How does a small protein grip a surface whose oily patches lie among long, positively charged side chains? That is the problem posed by this largely helical site on Cmr5, a CRISPR type III-B/RAMP module-associated protein from the Terrabacteria group. Its leucines, isoleucine, phenylalanines and methionine offer surface to bury, while the neighboring lysines and arginines need water or polar partners.

The target sequence is: MRKYSRDEFSDALQIVTSTINKCEKIQPKFAVGTSQYTLLKNRIKAMYISKALITEDYEIKQYSEEELIDALKPVSSLISKCETGQRKHKVEAPQYKRFQKMIDAMDIAKSLITDELSRRDDFYGNDS

The starting design, a 64-residue minibinder with three helices, is: MTDEEKVLADADELIKAFYPEEYQERKRRLARRIYAEEAALGKTPDEILDLIIVVLILAGPEDA

Predicted structure:
Amino acid sequence: MRKYSRDEFSDALQIVTSTINKCEKIQPKFAVGTSQYTLLKNRIKAMYISKALITEDYEIKQYSEEELIDALKPVSSLISKCETGQRKHKVEAPQYKRFQKMIDAMDIAKSLITDELSRRDDFYGNDS
Amino acid sequence: MTDEEKVLADADELIKAFYPEEYQERKRRLARRIYAEEAALGKTPDEILDLIIVVLILAGPEDA
Repeated sequence: MRKYSRDEFSDALQIVTSTINKCEKIQPKFAVGTSQYTLLKNRIKAMYISKALITEDYEIKQYSEEELIDALKPVSSLISKCETGQRKHKVEAPQYKRFQKMIDAMDIAKSLITDELSRRDDFYGNDS
Repeated sequence: MTDEEKVLADADELIKAFYPEEYQERKRRLARRIYAEEAALGKTPDEILDLIIVVLILAGPEDA
């Protein structure tokens, strides 16, 4: 059963693409070796993986299981940070809604990564 | 420099890079508010800076 609508996929793609662009602009302001540089690097990679999954890009095959597993951390971190950020605003505020759209996009990304990992593990698990 | 001053200086560089001048003071107020609230909860300067970065990435120009 499809969990997400076409509009939800479209919104997620826009948000993931915008996040890549902004993170790539920000990253050079931090020195290599700082925690912020590393966080941004890992966030960018997780967003490219998410983009490939949302758009059903064959490029997803070039990411290993380890890389897919590692992408779950930046996705979960974004959800957690967005939840903290949205609680600083009233539910009806535009800022709250913008954070919610990011949370929704990251939920889609997390689900797609998990589904891809499960698909790959089912291949191995059929080795009886 | 205090931990707060260091975090807000980093935030200010990002604000200047991403937003037209007319919105920049709104973003500085937002960053100061985030720092005060999260520091009161015992968050570290690095944790607060990353939260500010995430907030700034997602904010529209008019957000406060």

Every structure and every effect on binding described here comes from computational prediction, not from measurement. Each trial makes one or more replacements in the binder and is compared with the baseline, the best design up to that point.

Q: Binder V55, in helix 3, rests against target F99. What does V55→L do?

A: The replacement is expected to hurt, and the baseline stays. The variant has no reliably modelled position on the target, so its contacts are unknown. Leucine is hydrophobic like valine but reaches farther, which suggests that room beside target F99 is limited.

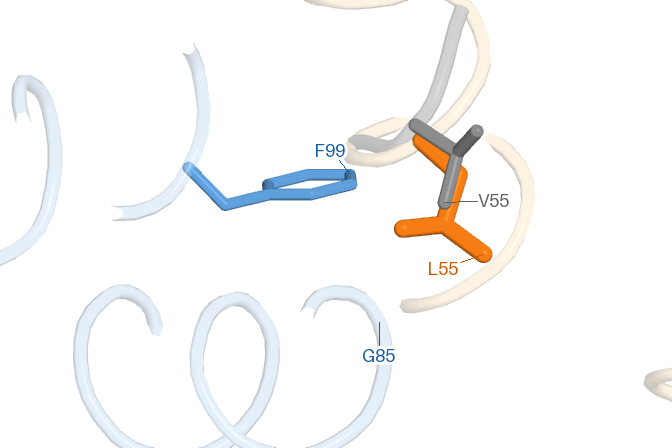
V55→L is shown near target G85 and F99, with the old side chain gray, the new one orange and target residues blue. In every panel, a dashed line is a polar contact in that particular model; the text goes by what most predictions agree on, which may be fewer bonds.

Q: Binder D63, in the terminal loop, touches target Q95 and forms a salt bridge with target R98. How does D63→A fare?

A: It is predicted to be tolerated, without a gain, so aspartate stays. Alanine keeps the contact with target Q95 but loses the salt bridge. Elsewhere, binder L30 meets target H89, and binder R33 touches target K88 and hydrogen-bonds to its backbone. These additions may offset the lost charge pair.

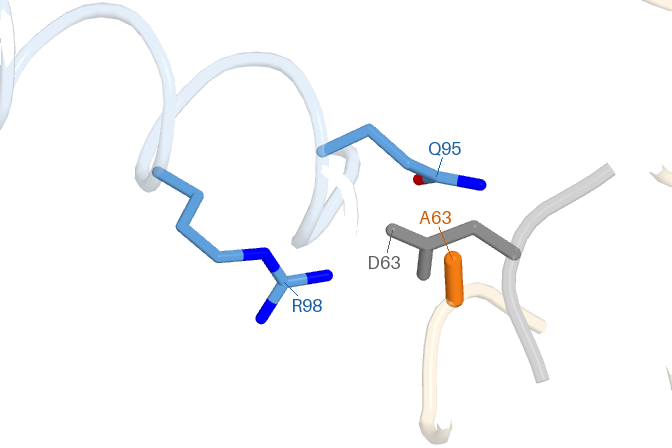
D63→A is shown with target Q95 and R98.

Q: In helix 2, binder E38 lies along target K88 and pairs with its charge. What follows from E38→D?

A: This trial is predicted to be damaging and is set aside. No dependable arrangement of the complex emerges. Aspartate holds the same charge closer to the backbone, where it may suit neither the helix nor the approach to the target.

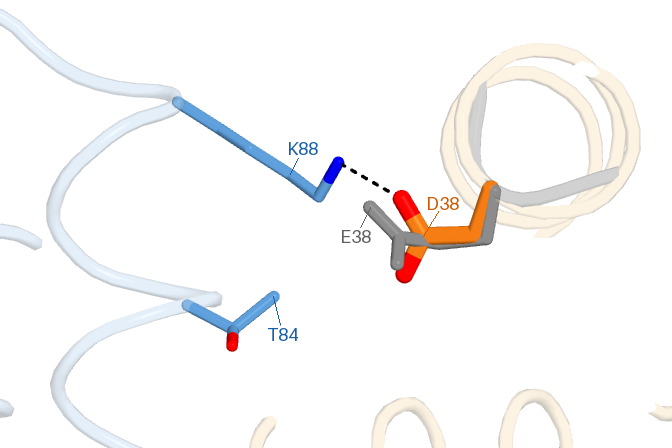
E38→D appears beside target T84 and K88.

Q: What if E38→F puts an aromatic ring in place of that same partner of target K88?

A: Phenylalanine is also expected to hurt, so E38 remains. The binder cannot be placed with confidence. The salt bridge is necessarily gone, but the trouble could instead be a bulky, oily ring in polar surroundings.

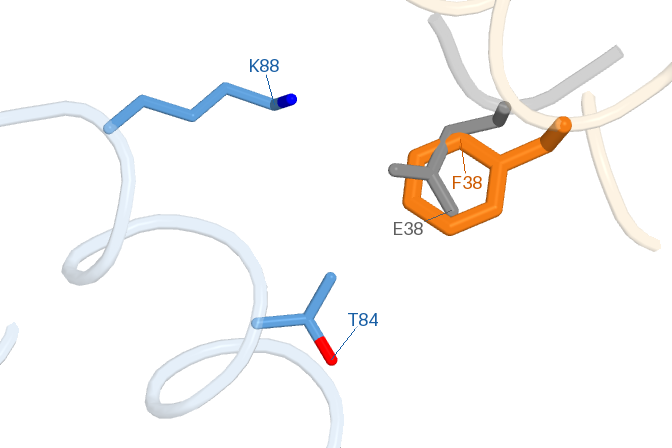
E38→F appears beside target T84 and K88.

Q: Binder L51, in helix 3, contacts target K81 and T84. What is the effect of L51→Y?

A: Tyrosine is predicted to be advantageous and enters the baseline. It keeps both contacts, reaches target G85 and hydrogen-bonds to that residue's backbone. Glycine leaves a helix backbone exposed, which probably suits a flat ring tipped with a hydroxyl. Binder D63 also gains a hydrogen bond to target Q95, while binder L14, I34 and I57 lose touch with target K29, K88 and I26, respectively.

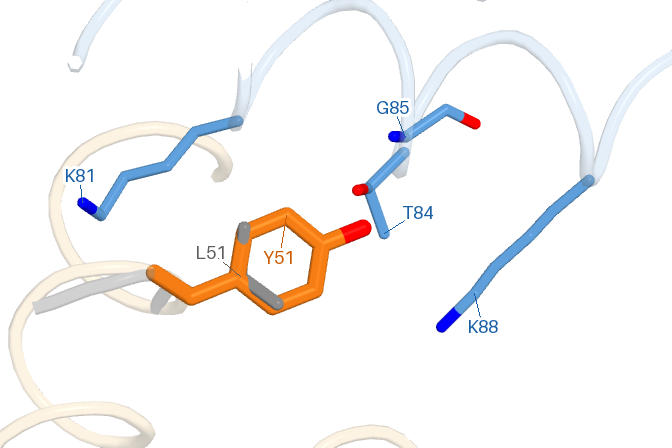
L51→Y is drawn with target K81, T84, G85 and K88.

Q: Binder D10, in helix 1, sits against target F30, and binder A59, in the terminal loop, grazes target R98. What comes of D10→Y + A59→D?

A: The pair is expected to hurt badly and is dropped. There is no trustworthy bound structure to inspect. Tyrosine might crowd target F30, or aspartate might disturb the end of helix 3, but their effects cannot be separated.

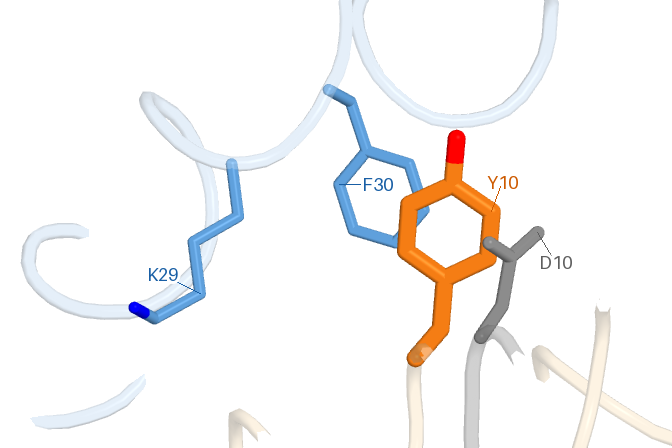
D10→Y is shown near target K29 and F30.

Q: Binder F18, in helix 1, spans target K22, K25 and I26. How does F18→I compare?

A: The change is predicted to be damaging, and the baseline keeps phenylalanine. Isoleucine touches only target K22. Its side chain branches right next to the backbone, a shape that may keep it from reaching the hydrophobic surface of target I26.

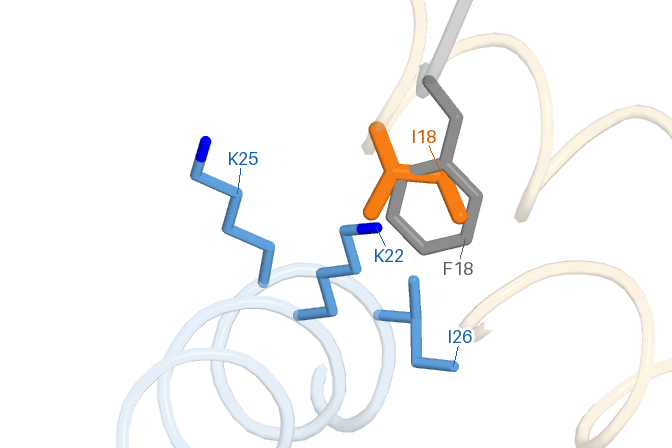
F18→I is drawn with target K22, K25 and I26.

Q: Binder V54, in helix 3, nestles against target L78 and K81, while binder D63 engages target Q95 and R98. What happens with V54→G + D63→F?

A: Together they are predicted to be severely damaging, and neither is kept. The complex has no convincing modelled arrangement. Since alanine is tolerated at position 63, suspicion falls on glycine, which removes hydrophobic packing and tends to loosen helices. A harmful effect of the new ring remains possible too.

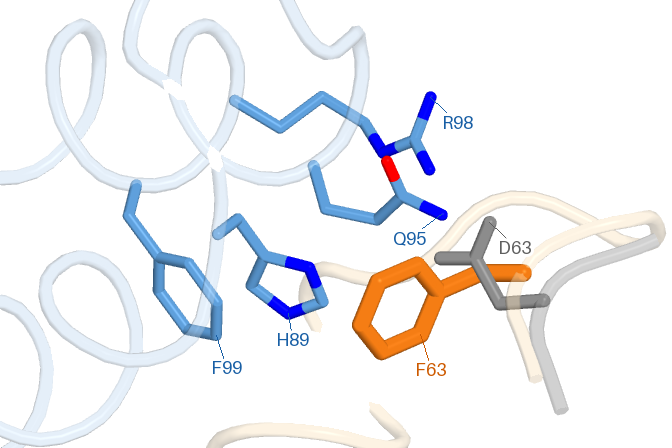
D63→F is shown near target H89, Q95, R98 and F99, with the variant laid onto the baseline's pose.

Q: Binder D50, in helix 3, touches target L39 and forms salt bridges with target R43 and K81. Its neighbor Y51 covers target K81, T84 and G85. What does D50→W + Y51→E do?

A: This combination is expected to hurt greatly, leaving the baseline unchanged. No reliable placement results. Tryptophan cannot replace the salt bridges, and glutamate lacks tyrosine's broad ring. Moving the acid one position along apparently does not compensate, although either replacement could account for the loss.

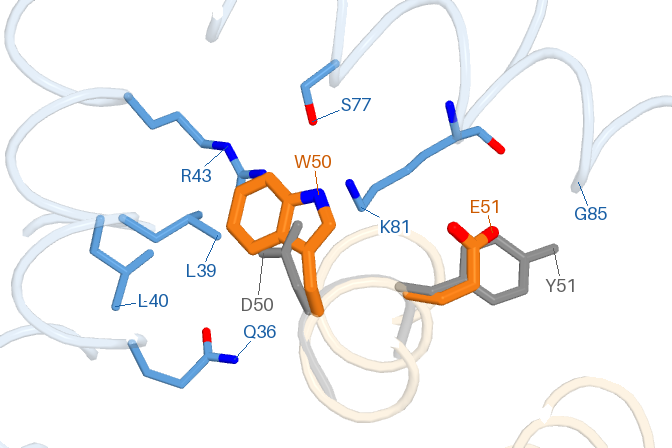
D50→W + Y51→E is overlaid on the baseline's pose, near target L39, R43, K81 and G85.

Q: Binder D10 lies against target F30. What results from removing its side chain with D10→G?

A: The replacement is expected to help and is carried forward. Glycine only brushes target F30, and binder E13 now meets target K29. Removing a charged group from beside an aromatic ring may let helix 1 settle more comfortably, outweighing glycine's usual cost in a helix.

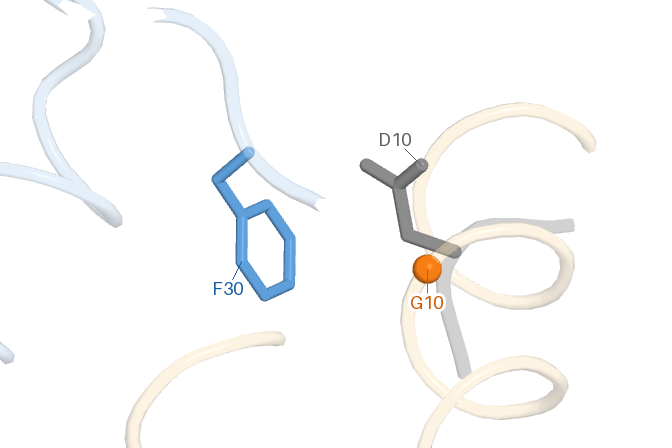
D10→G is shown beside target F30.

Q: Binder I57, in helix 3, touches target K22 and hydrogen-bonds to it through the binder backbone. Does I57→L matter?

A: It is expected to make little difference, so isoleucine stays. Leucine preserves both interactions and adds contact with target C23. A backbone hydrogen bond needs no particular side chain, which may explain why the two isomers perform alike.

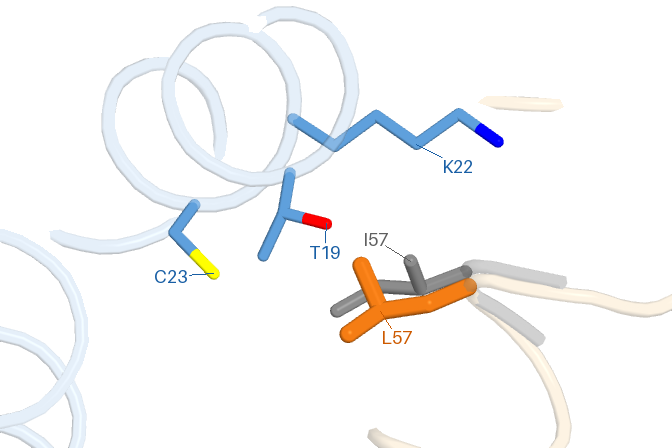
I57→L is drawn with target T19, K22 and C23.

Q: Binder V55 contacts target F99. How does the design respond to V55→Y?

A: Tyrosine here is predicted to be damaging and is not adopted. It still touches target F99, and it adds packing and a hydrogen bond with target H89, so the contacts alone do not explain the result. Taken with the leucine trial, it suggests that this position prefers a compact side chain.

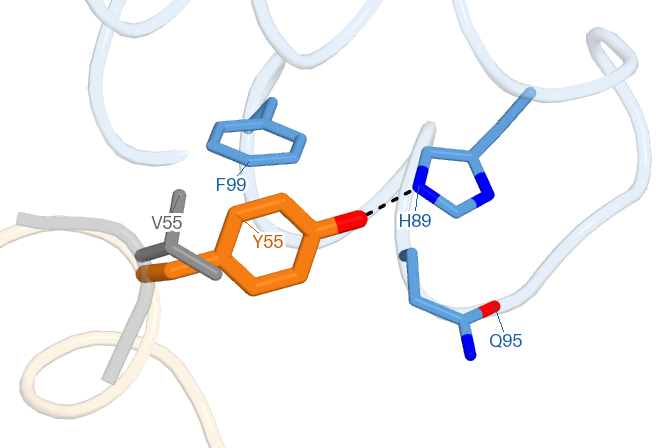
V55→Y appears with target H89, Q95 and F99.

Q: Binder E62, in the terminal loop, has no consistent partner on the target. What does E62→Y change?

A: The replacement is predicted to be tolerated but brings no advantage, and E62 is retained. Tyrosine finds no lasting contact either, so this position probably contributes little to the interface.

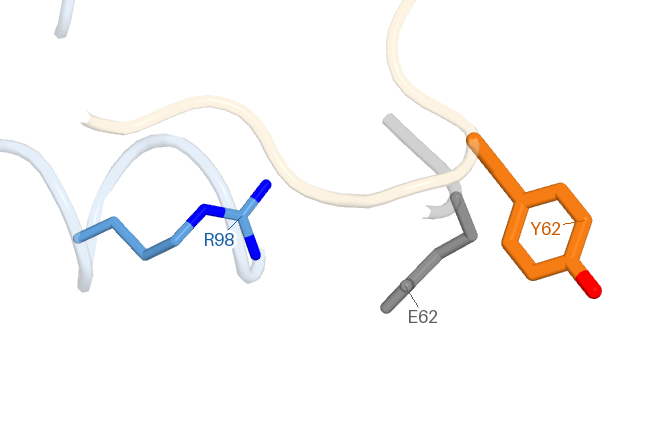
E62→Y is shown with target R98.

Q: Binder F18 lies across target K22, K25 and I26, and binder L49, in helix 3, meets target Q36. How does F18→L + L49→V fare?

A: The pair is predicted to be advantageous, and both join the baseline. L18 touches target K22 and, unlike isoleucine, keeps target I26. V49 contacts target F30 as well as Q36. Binder L14 replaces E13 against target K29, binder A17 loses a backbone hydrogen bond to target K25, and binder V55 parts from target F99. Smaller hydrophobic side chains may improve the fit, but neither replacement can be credited alone.

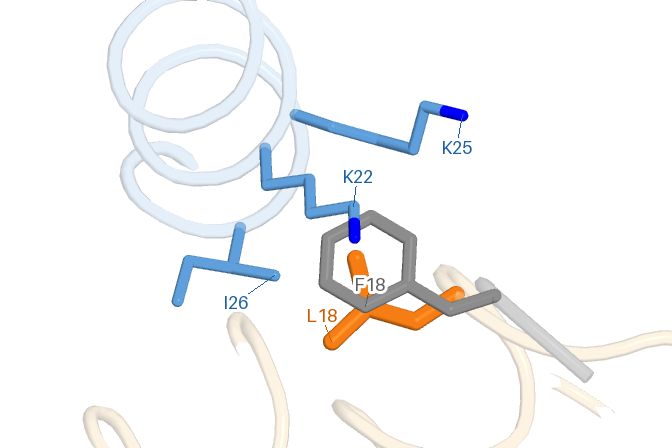
F18→L is drawn with target K22, K25 and I26.

Q: Binder V49 now touches target F30 and Q36, while binder L58, at the end of helix 3, rests on target F99 and M102. What follows from V49→Q + L58→W?

A: These replacements are expected to hurt substantially and are discarded. Glutamine keeps target Q36 but loses F30. Tryptophan keeps target M102 and trades F99 for L78 and C82, while binder D46 loses its hydrogen bond to target S35. The large ring may shift helix 3, or the polar glutamine may suit its aromatic neighbor poorly.

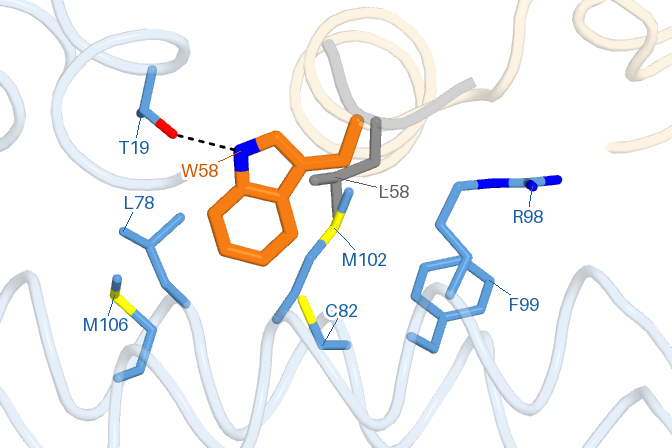
L58→W is shown among target L78, C82, R98, F99 and M102.

Q: Binder L14, in helix 1, contacts target I26, K29 and F30. What is the effect of L14→V?

A: Valine is expected to help and becomes part of the baseline. It keeps target I26 and F30, while binder E13 takes over the contact with target K29 and binder I53 loses target I26. The shorter side chain plausibly covers the oily patch while leaving the lysine to an acidic neighbor.

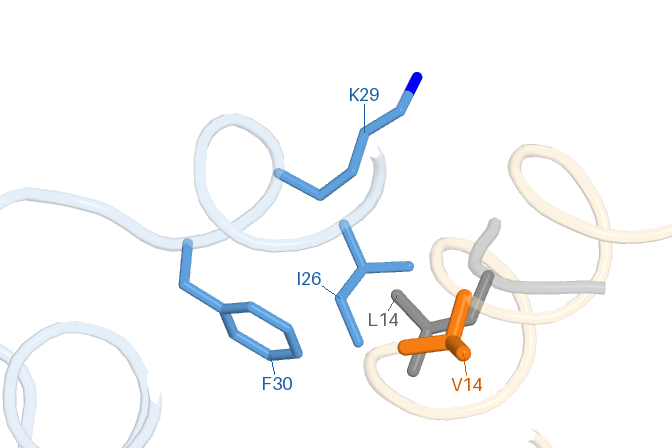
L14→V appears with target I26, K29 and F30.

Q: Binder E38 still forms a salt bridge with target K88. What happens with E38→S?

A: Serine is predicted to be tolerated, with no clear gain, so glutamate stays. S38 makes no persistent target contact, and binder I53 regains target I26. The salt bridge seems dispensable in this baseline, perhaps because binder E37 also pairs with target K88. Aspartate and phenylalanine may therefore bring problems of their own, though they are tested in an earlier design.

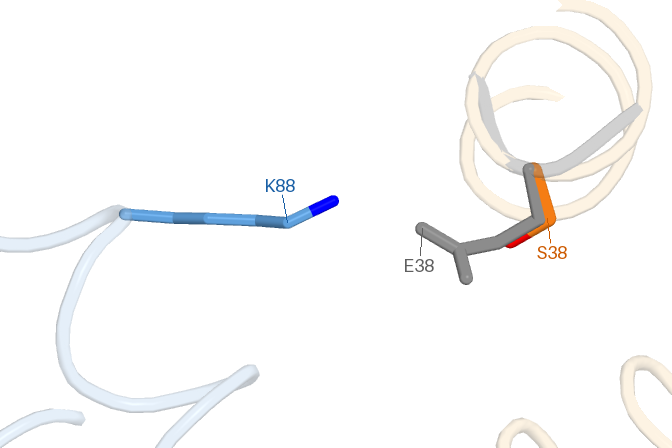
E38→S is shown beside target K88.

The best design overall carries D10→G + L14→V + F18→L + L49→V + L51→Y. It is predicted to be a far better binder than the start, and its interface is modelled with confidence.

Its sequence is: MTDEEKVLAGADEVIKALYPEEYQERKRRLARRIYAEEAALGKTPDEIVDYIIVVLILAGPEDA

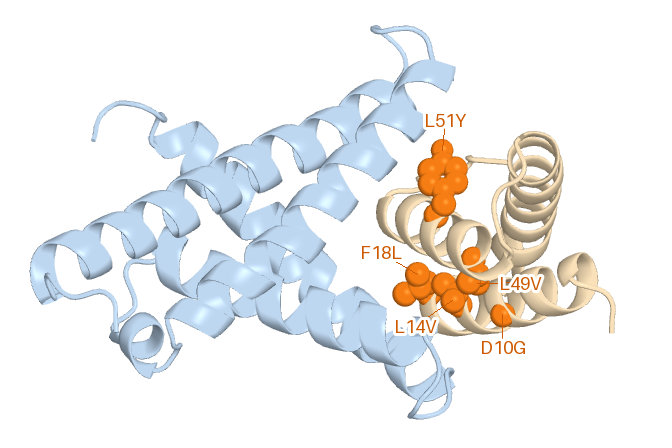
The whole final complex shows the target in pale blue and the binder in pale orange, with side chains that differ from the start as orange spheres.

The predictions favor an interface built around binder helix 3. They favor an acid at position 50 for target R43 and K81, and tyrosine at 51 to reach the backbone of target G85. Moderately sized hydrophobic residues complete this face: binder I53 on target F30, V54 on target L78, V55 on target F99, and L58 on target F99 and M102. Support for D50, V54 and L58 comes from contacts and paired replacements, and for I53 from contacts alone. Position 57 accepts isoleucine or leucine.

Around target I26 and F30, the predictions favor restraint in the binder: glycine at 10, valine at 14, and leucine at 18 together with valine at 49. Binder acids at 37, 38 and 63 meet target K88 and R98, although the salt bridge at either 38 or 63 can be spared. The changes to avoid are larger residues at 55, isoleucine at 18, aspartate or phenylalanine at 38, and combinations that strip helix 3 of its charge pairing or compact hydrophobic packing.